Fitting a minibinder to a DUF3788 family protein

How do you cover a patch of aromatic rings when lysines lie all around it? The rings offer flat, greasy surfaces, while each lysine ends in a positive charge that needs water or a polar partner. This is the problem posed by our target, a DUF3788 family protein from Bacteroidales. We approach it through a ranked series of variants of an 81-residue helical minibinder. Every structure here is predicted, and every verdict on binding is computed from those models rather than measured.

The target sequence: MNALILKDKEVFPTDEVLENALKSSYPAFNKLRDELTATDVRIEWNYYNDGKAWMGKMLFKKKNLGWLQIYDGYCTTSCFFMERHLEAIGGLDITESIKTNFYQQKPSGKLTPMTVNIHTAEDIDDTLKMLDFKKKLK

The starting binder: SPTDGMSPKEKESYERFMDALGIIKDVLGSFVWFKKHEGLPSKEVIHEENMKFADELAPDSPKIKKRLKDFIERVIKEELG

Predicted structure:
């Protein structure tokens, strides 16, 4: 089981820390960060004491679009959706396995995450489409 | 309309509460999911973080803050015990 890697409260997720954690996936993360900035989405890093890890919120104004989590050699972005959004999610032009994995959780009236694993720059397009969809939801 | 019979001031307050509530529901629901499926963060951290967020969303309105905080308490009790 993969675990969140940034566990030290005293070690903020700086560029050096993220590069060391993400290794060969750091260029993809860096591209993601540039694209988030270009669309007015900021990352707010928070350490949750009893979770014992740093996690990122991807914020558009006051709205949390989703969560950014750092693992050894890759990161994930997750947007949470309600059951009422399932049909619209089916229409998203993203990698089908992402939608399949989301549906396999059998969302049933509560917020359920759709997750993109980020290893390479090609993975970023799926995240950006997912975030844009989330941004436009009421 | 859900604001029928409200004064202009009451209507404004209700609309501000509903906007803030929508924002809180997303963040709180995400935390509840993480707690149920990953075991973290704790109920106490979820409570603290969302109470702080309610303060940030409605800094000038004790009434809206109380309504948001009451909602947070209820969801945490119902979903996390």
């Amino acid at each position: 089981m993969n675990a969140l890697i940034l566990k030290d409260k005293e070690v903020f997720p700086t560029d050096e820390v993220l590069e060391n954690a993400l290794k060969s996936s750091y260029p993809a993360f860096n591209k993601l960060r540039d694209e988030l900035t270009a669309t007015d989405v900021r990352i707010e890093w928070n350490y949750y004491n009893d979770g014992k890890a740093w996690m990122g919120k991807m914020l558009f104004k006051k709205k949390n679009l989703g969560w950014l989590q750092i693992y050894d050699g890759y990161c994930t972005t997750s947007c949470f959706f309600m059951e009422r959004h399932l049909e619209a999610i089916g229409g998203l032009d993203i990698t089908e396995s992402i939608k399949t994995n989301f549906y396999q959780q059998k969302p049933s009236g509560k917020l359920t995450p759709m997750t993109v694993n980020i290893h390479t720059a090609e993975d970023i397009d799926d995240t950006l489409k997912m975030l844009d969809f989330k941004k436009k939801l009421k | 309309s859900p604001t029928d019979g409200m004064s202009p001031k009451e209507k404004e307050s209700y609309e501000r509460f509903m906007d803030a509530l929508g924002i809180i529901k997303d963040v709180l629901g995400s935390f509840v999911w993480f707690k149920k499926h990953e075991g973290l963060p704790s109920k106490e951290v979820i409570h603290e973080e969302n109470m702080k967020f309610a303060d940030e969303l409605a800094p000038d309105s004790p009434k809206i803050k109380k309504r948001l905080k009451d909602f947070i308490e209820r969801v945490i009790k119902e979903e996390l015990g």

At the outset, the binder lays its first helix across the target's strands. Binder residues Ser30, Phe31, Trp33 and Phe34 cover a patch made of target Tyr48, Met55, Trp67, Phe80 and Pro113. Around it, binder Asp26 forms a salt bridge with target Lys134, while binder Ile23 and Leu57 rest against target Lys62. This design is our first running best.

We begin with D26I and F34Y, both in the first helix, and the predicted effect is strongly negative. One replacement removes the charge paired with target Lys134. The other adds a hydroxyl to the ring that sat against target Met55, Trp67 and Phe80. Either could be costly, but the mutant has no reliable placement to inspect.

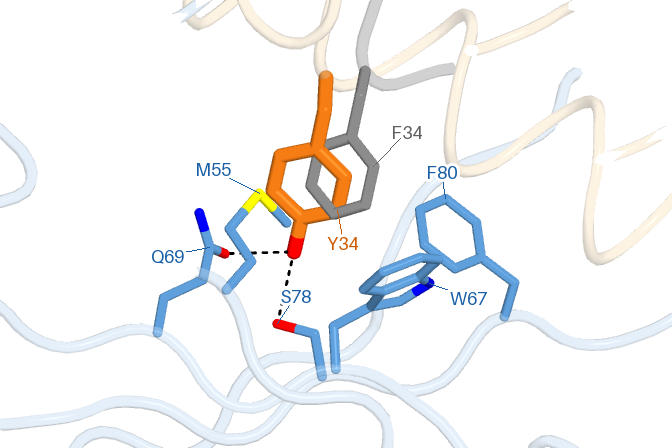
F34Y near target Met55, Trp67 and Phe80, with the old side chain gray, the new one orange and target residues blue. Throughout, dashed lines are the polar contacts of just the one model drawn; the text follows the consensus of the predictions, so the two can differ.

Next come D26Y and W33L, with a large negative predicted effect. The acid facing target Lys134 goes again, and a smaller side chain replaces the broad ring that covered target Phe80 and Pro113. The modelled complex is too uncertain to show what either new residue does.

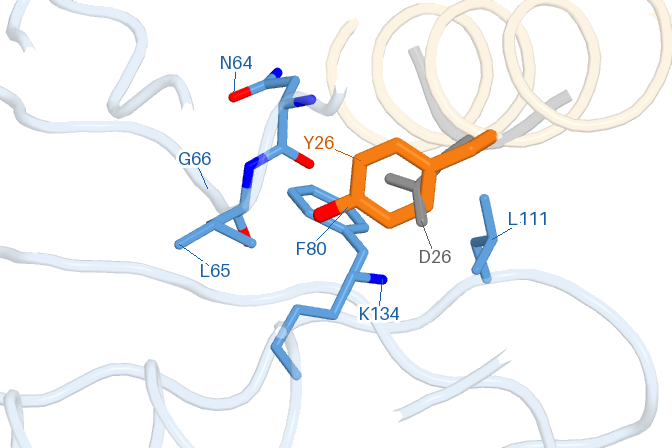
D26Y, laid onto the earlier design's pose, near target Phe80, Leu111 and Lys134.

For F34R with L57K, the predicted effect is sharply negative. Arginine brings charge to a position facing the hydrophobic patch, and the new lysine in the second helix replaces a leucine lying against target Lys62. Buried charge and repulsion are plausible penalties, though no dependable pose confirms them.

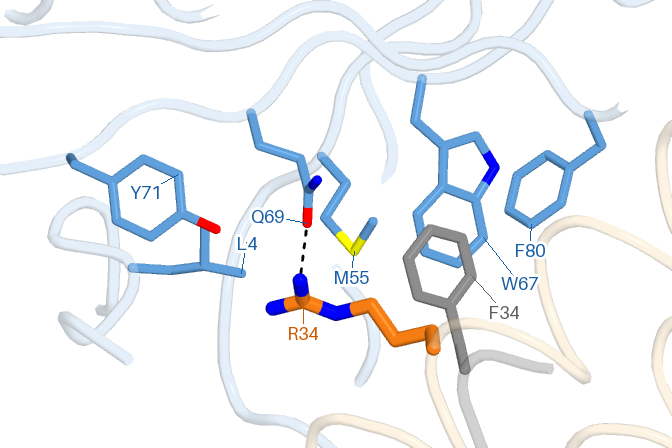
F34R among target Met55, Trp67, Gln69 and Phe80.

Now take F31M with F71Y. The predicted effect is positive. Binder Met31 keeps the phenylalanine's contacts with target Tyr48 and Trp67, while Tyr71, in the third helix, just reaches target Lys110. Elsewhere, binder Leu40 gains contact with target Met55. Flexible methionine may settle more easily against the rings, although we cannot divide the credit. This mutant becomes the running best.

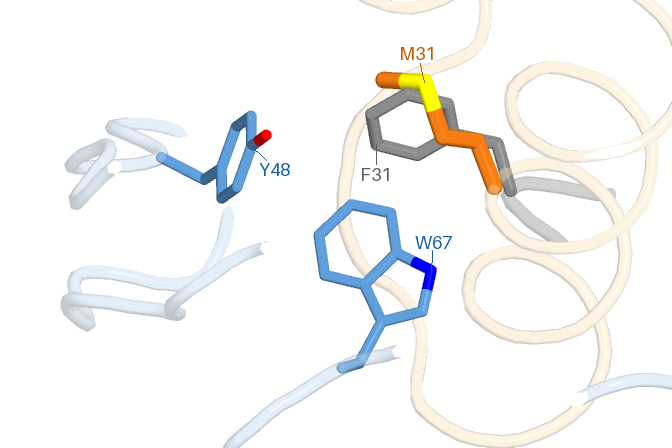
F31M beside target Tyr48 and Trp67.

Adding V27L and P41V also has a positive predicted effect. In the first helix, Val27 touched target Asn64, whereas the longer leucine reaches target Lys57 and Trp67. Binder position 41, in the following loop, stays against target Tyr48, and its neighbour Leu40 gains a hydrogen bond from its backbone to that of target Gly51. Both fuller packing and a better seated loop may contribute, and we carry both replacements forward.

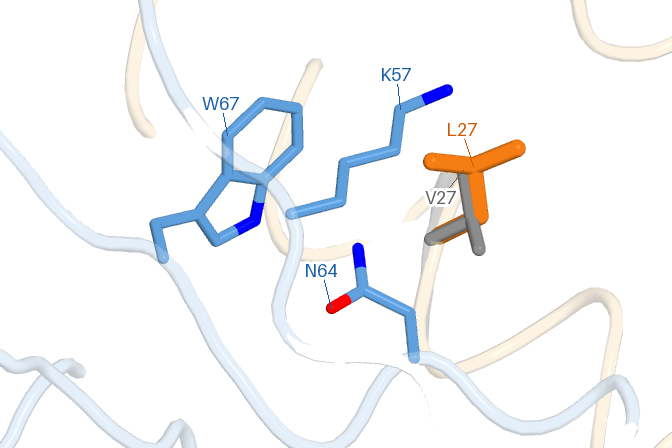
V27L with target Lys57, Asn64 and Trp67.

The next mutant combines K25G, E38K and F53L, and its predicted effect is positive. Binder Gly25 grazes target Leu111 as the lysine did, position 38 trades a marginal contact with target Gln69 for one with Met1, and Leu53 touches target Lys62 less than the phenylalanine did. That explains little. The gains appear elsewhere: binder Ile23 meets target Lys63, binder His37 hydrogen-bonds to target Ser108, and binder Glu56 pairs with target Lys62. This is the new running best.

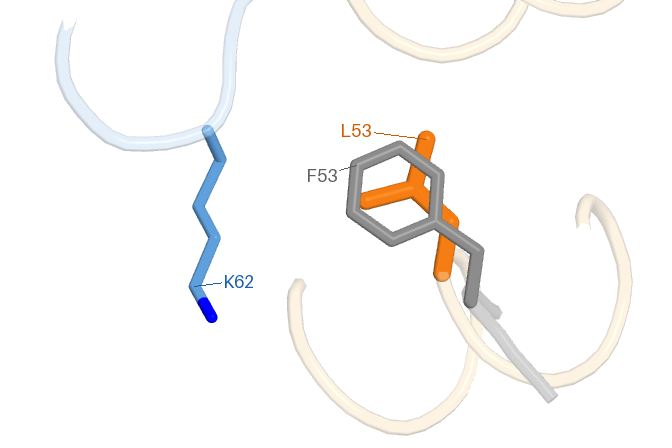
F53L beside target Lys62.

With L27G, K36L and E49K, the predicted effect is negative. Glycine gives up the packing against target Lys57 and Trp67. In the second helix, Glu49 had a hydrogen bond to target Tyr48 and a salt bridge to target Lys57, and lysine keeps neither. Binder position 36 is peripheral before and after, so the other two replacements are the likelier causes.

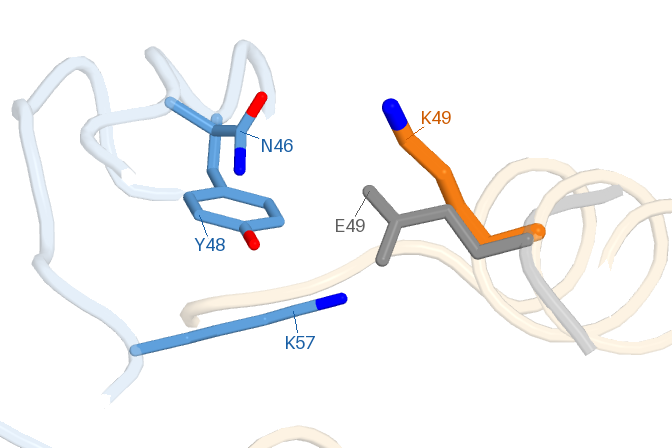
E49K with target Asn46, Tyr48 and Lys57.

M31W and L53D together have a strongly negative predicted effect. The tryptophan touches target Tyr48 and Trp67, but binder Leu27 loses its hold on target Lys57 and Trp67, which suggests that the bulky ring crowds its neighbour. Binder Asp53 lacks even the leucine's faint contact with target Lys62.

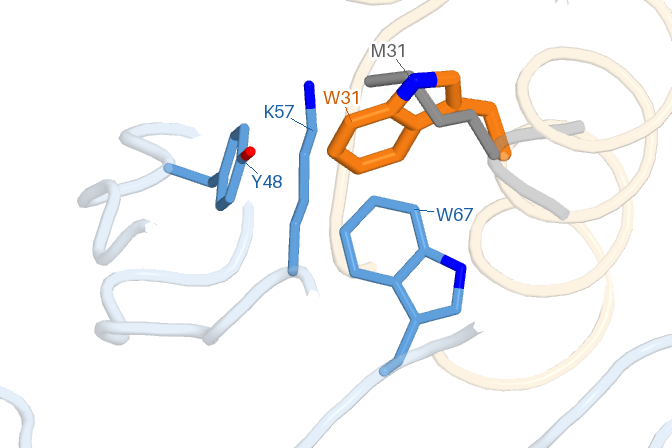
M31W with target Tyr48, Lys57 and Trp67.

Staying with the second helix, we pair L53M with L57P, and the predicted effect is heavily negative. Neither position keeps a stable contact with target Lys62, and binder Glu56 loses its salt bridge to it. Proline lacks the amide hydrogen that a helix relies on, so local distortion is a reasonable inference.

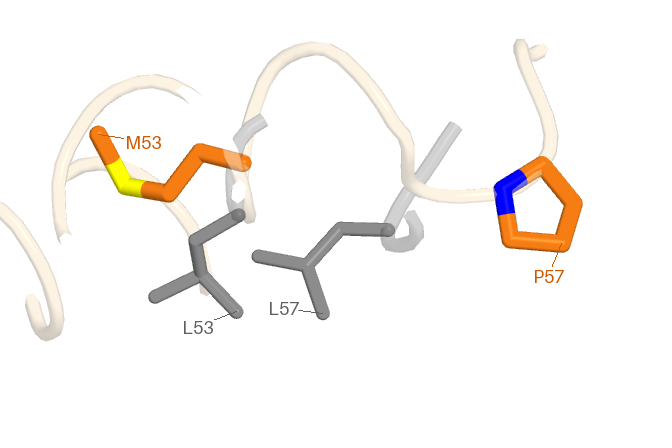
L57P and L53M, with the old binder laid onto the new pose.

When S42R accompanies L57P, the predicted effect is negative, though less severe. Binder Arg42, in the loop, lies against target Asp50, which serine hardly reached, but Pro57 only brushes target Lys62. Since both mutants share the proline, suspicion falls there.

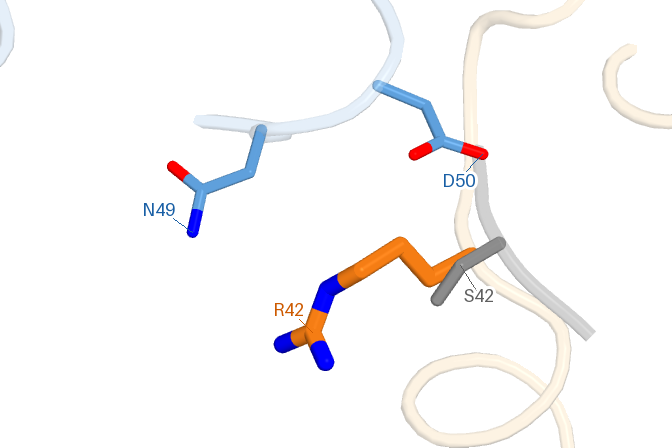
S42R beside target Asn49 and Asp50.

For F34V with S42Y, we see a negative predicted effect. Binder Phe34 contacted target Met55, Trp67, Gln69 and Phe80, while valine merely skims Met55 and Phe80. Binder Tyr42 adds packing against target Asn49 and Asp50, apparently too little to offset a short side chain at the centre.

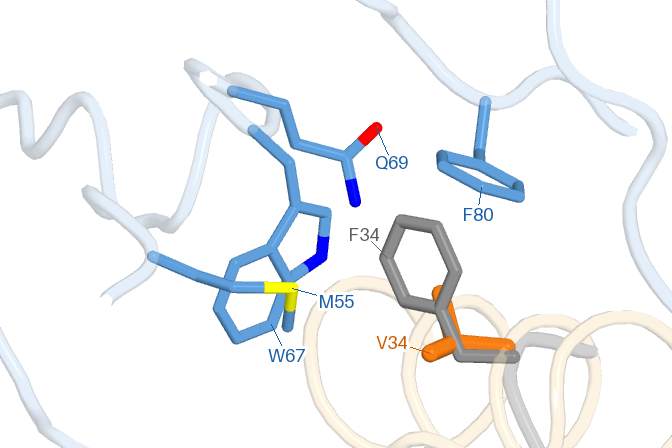
F34V facing target Met55, Trp67, Gln69 and Phe80.

Consider F34L, H37N and L40I, whose combined predicted effect is about neutral. Binder Leu34 still covers target Met55 and Trp67, and Asn37 takes over the hydrogen bond to target Ser108. Binder Ile40 preserves both the backbone bond to target Gly51 and the contact with Met55. These seem adequate substitutes, but the running best stays as it is.

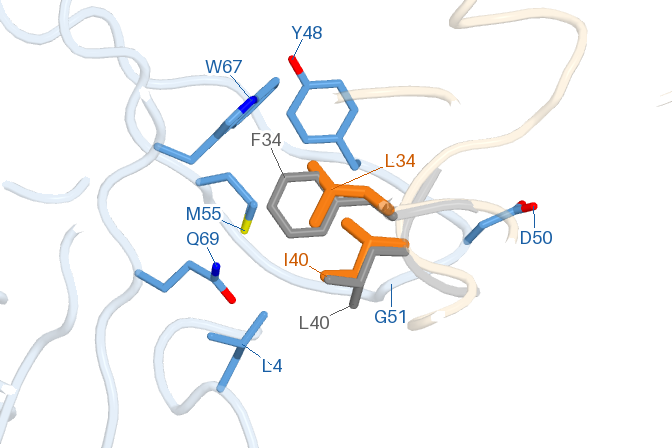
L40I and F34L near target Gly51, Met55 and Trp67.

Pairing I23L with F34L makes little predicted difference. Binder Leu23 lies along target Lys62 and Lys63 as isoleucine did, and Leu34 this time contacts target Trp67 and Phe80. Leucine seems to have enough reach for this patch where valine falls short.

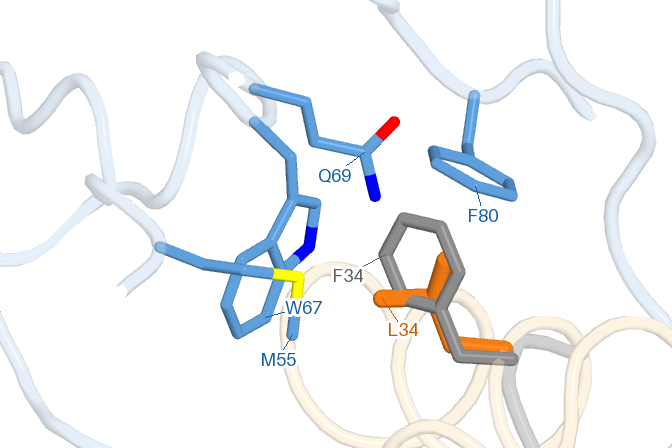
F34L facing target Met55, Trp67, Gln69 and Phe80.

The mutant with D19Y, D26N and H37N is essentially neutral in the prediction. Binder position 19 loses its salt bridge to target Lys138, position 26 exchanges its salt bridge to target Lys134 for a hydrogen bond, and Asn37 keeps the bond to target Ser108. Neither charge looks indispensable.

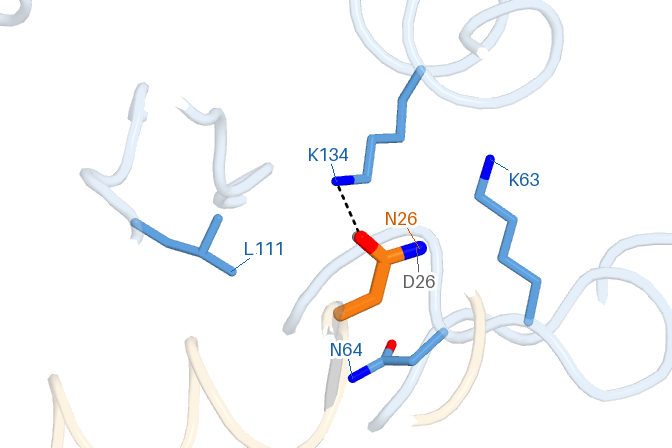
D26N near target Lys63, Asn64 and Lys134.

W33F, H37N and S42R leave the prediction roughly unchanged. The smaller ring of binder Phe33 still covers target Phe80 and Pro113, and Asn37 again bonds to target Ser108. Binder Arg42 meets target Asp50 with no evident penalty, which strengthens the case against the proline it accompanied earlier.

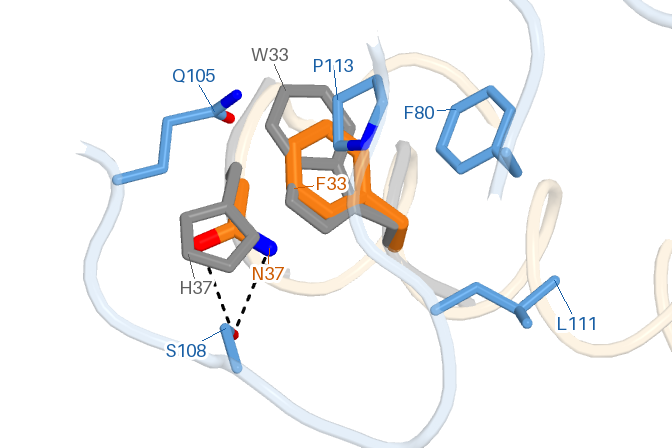
W33F and H37N with target Phe80, Ser108 and Pro113.

From D19E and G39H we get a neutral predicted effect. Binder Glu19 keeps the charge but loses the link to target Lys138. In the loop, His39 remains at the fringe of target Asp50 and Gly51, as glycine was.

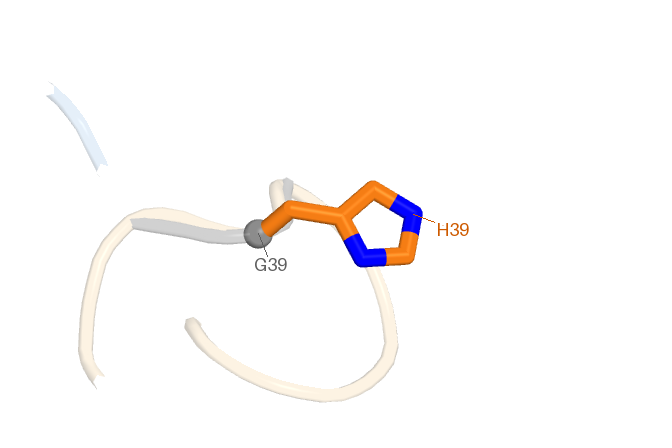
G39H on the binder, with no target residue near enough to be drawn.

With L27D and E49Q, the predicted effect is close to neutral. Binder Asp27 exchanges leucine's packing for a salt bridge to target Lys57 and a hydrogen bond to target Asn64. Binder Gln49 gives up its charge but hydrogen-bonds to target Tyr48 and Lys57. The lysine's acidic partner has moved from one helix to another, which may explain the even trade.

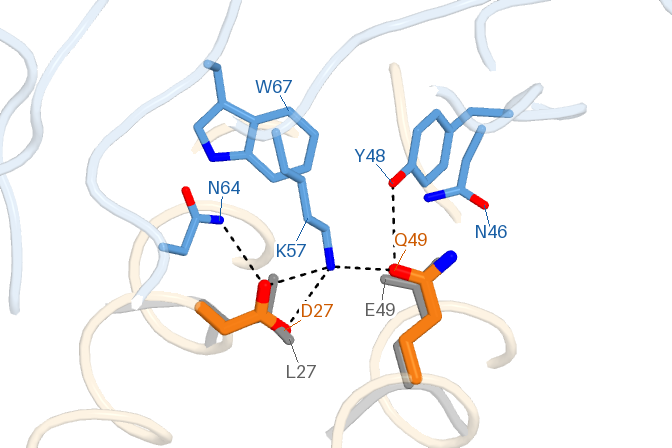
E49Q and L27D with target Tyr48, Lys57, Asn64 and Trp67.

The best design overall therefore carries K25G, V27L, F31M, E38K, P41V, F53L and F71Y. It ranks far above the start in predicted binding, and its interface is modelled with confidence.

Its sequence: SPTDGMSPKEKESYERFMDALGIIGDLLGSMVWFKKHKGLVSKEVIHEENMKLADELAPDSPKIKKRLKDYIERVIKEELG

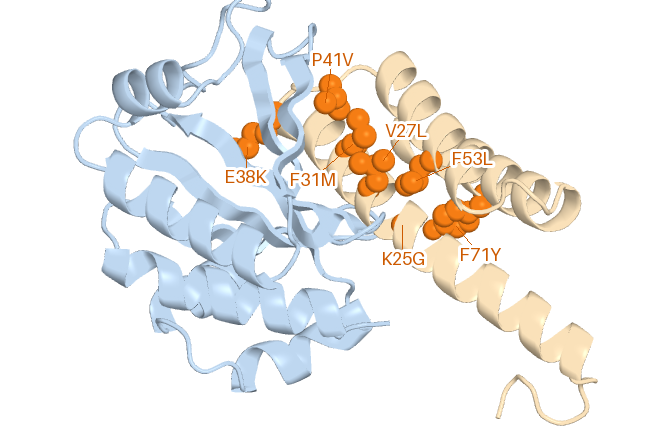
The whole final complex, with the target pale blue, the binder pale orange and side chains that differ from the start as orange spheres.

So what does this target want from a binder? The predictions favor a first helix that covers the patch around target Trp67 and Phe80, with an aromatic ring at binder position 33, phenylalanine or leucine at 34, and methionine at 31. Binder Ser30 hydrogen-bonds to target Trp67, though no mutant tests it. In the loop, they favor leucine or isoleucine at 40, its backbone bonded to target Gly51, followed by valine at 41.

Around the patch, they favor partners for the target's lysines. Target Lys57 is served by binder Leu27 with Glu49, or about equally by Asp27 with Gln49. Target Lys62 takes aliphatic side chains at binder positions 23 and 57 and an acid at 56, while target Lys134 accepts aspartate or asparagine at binder position 26. Histidine or asparagine at binder position 37 suits target Ser108.

Because the replacements come in groups, the warnings are inferences. On the binder, the predictions argue against a short or polar residue at 34, tryptophan at 31, a hydrophobic residue at 26, glycine at 27 together with lysine at 49, and proline at 57.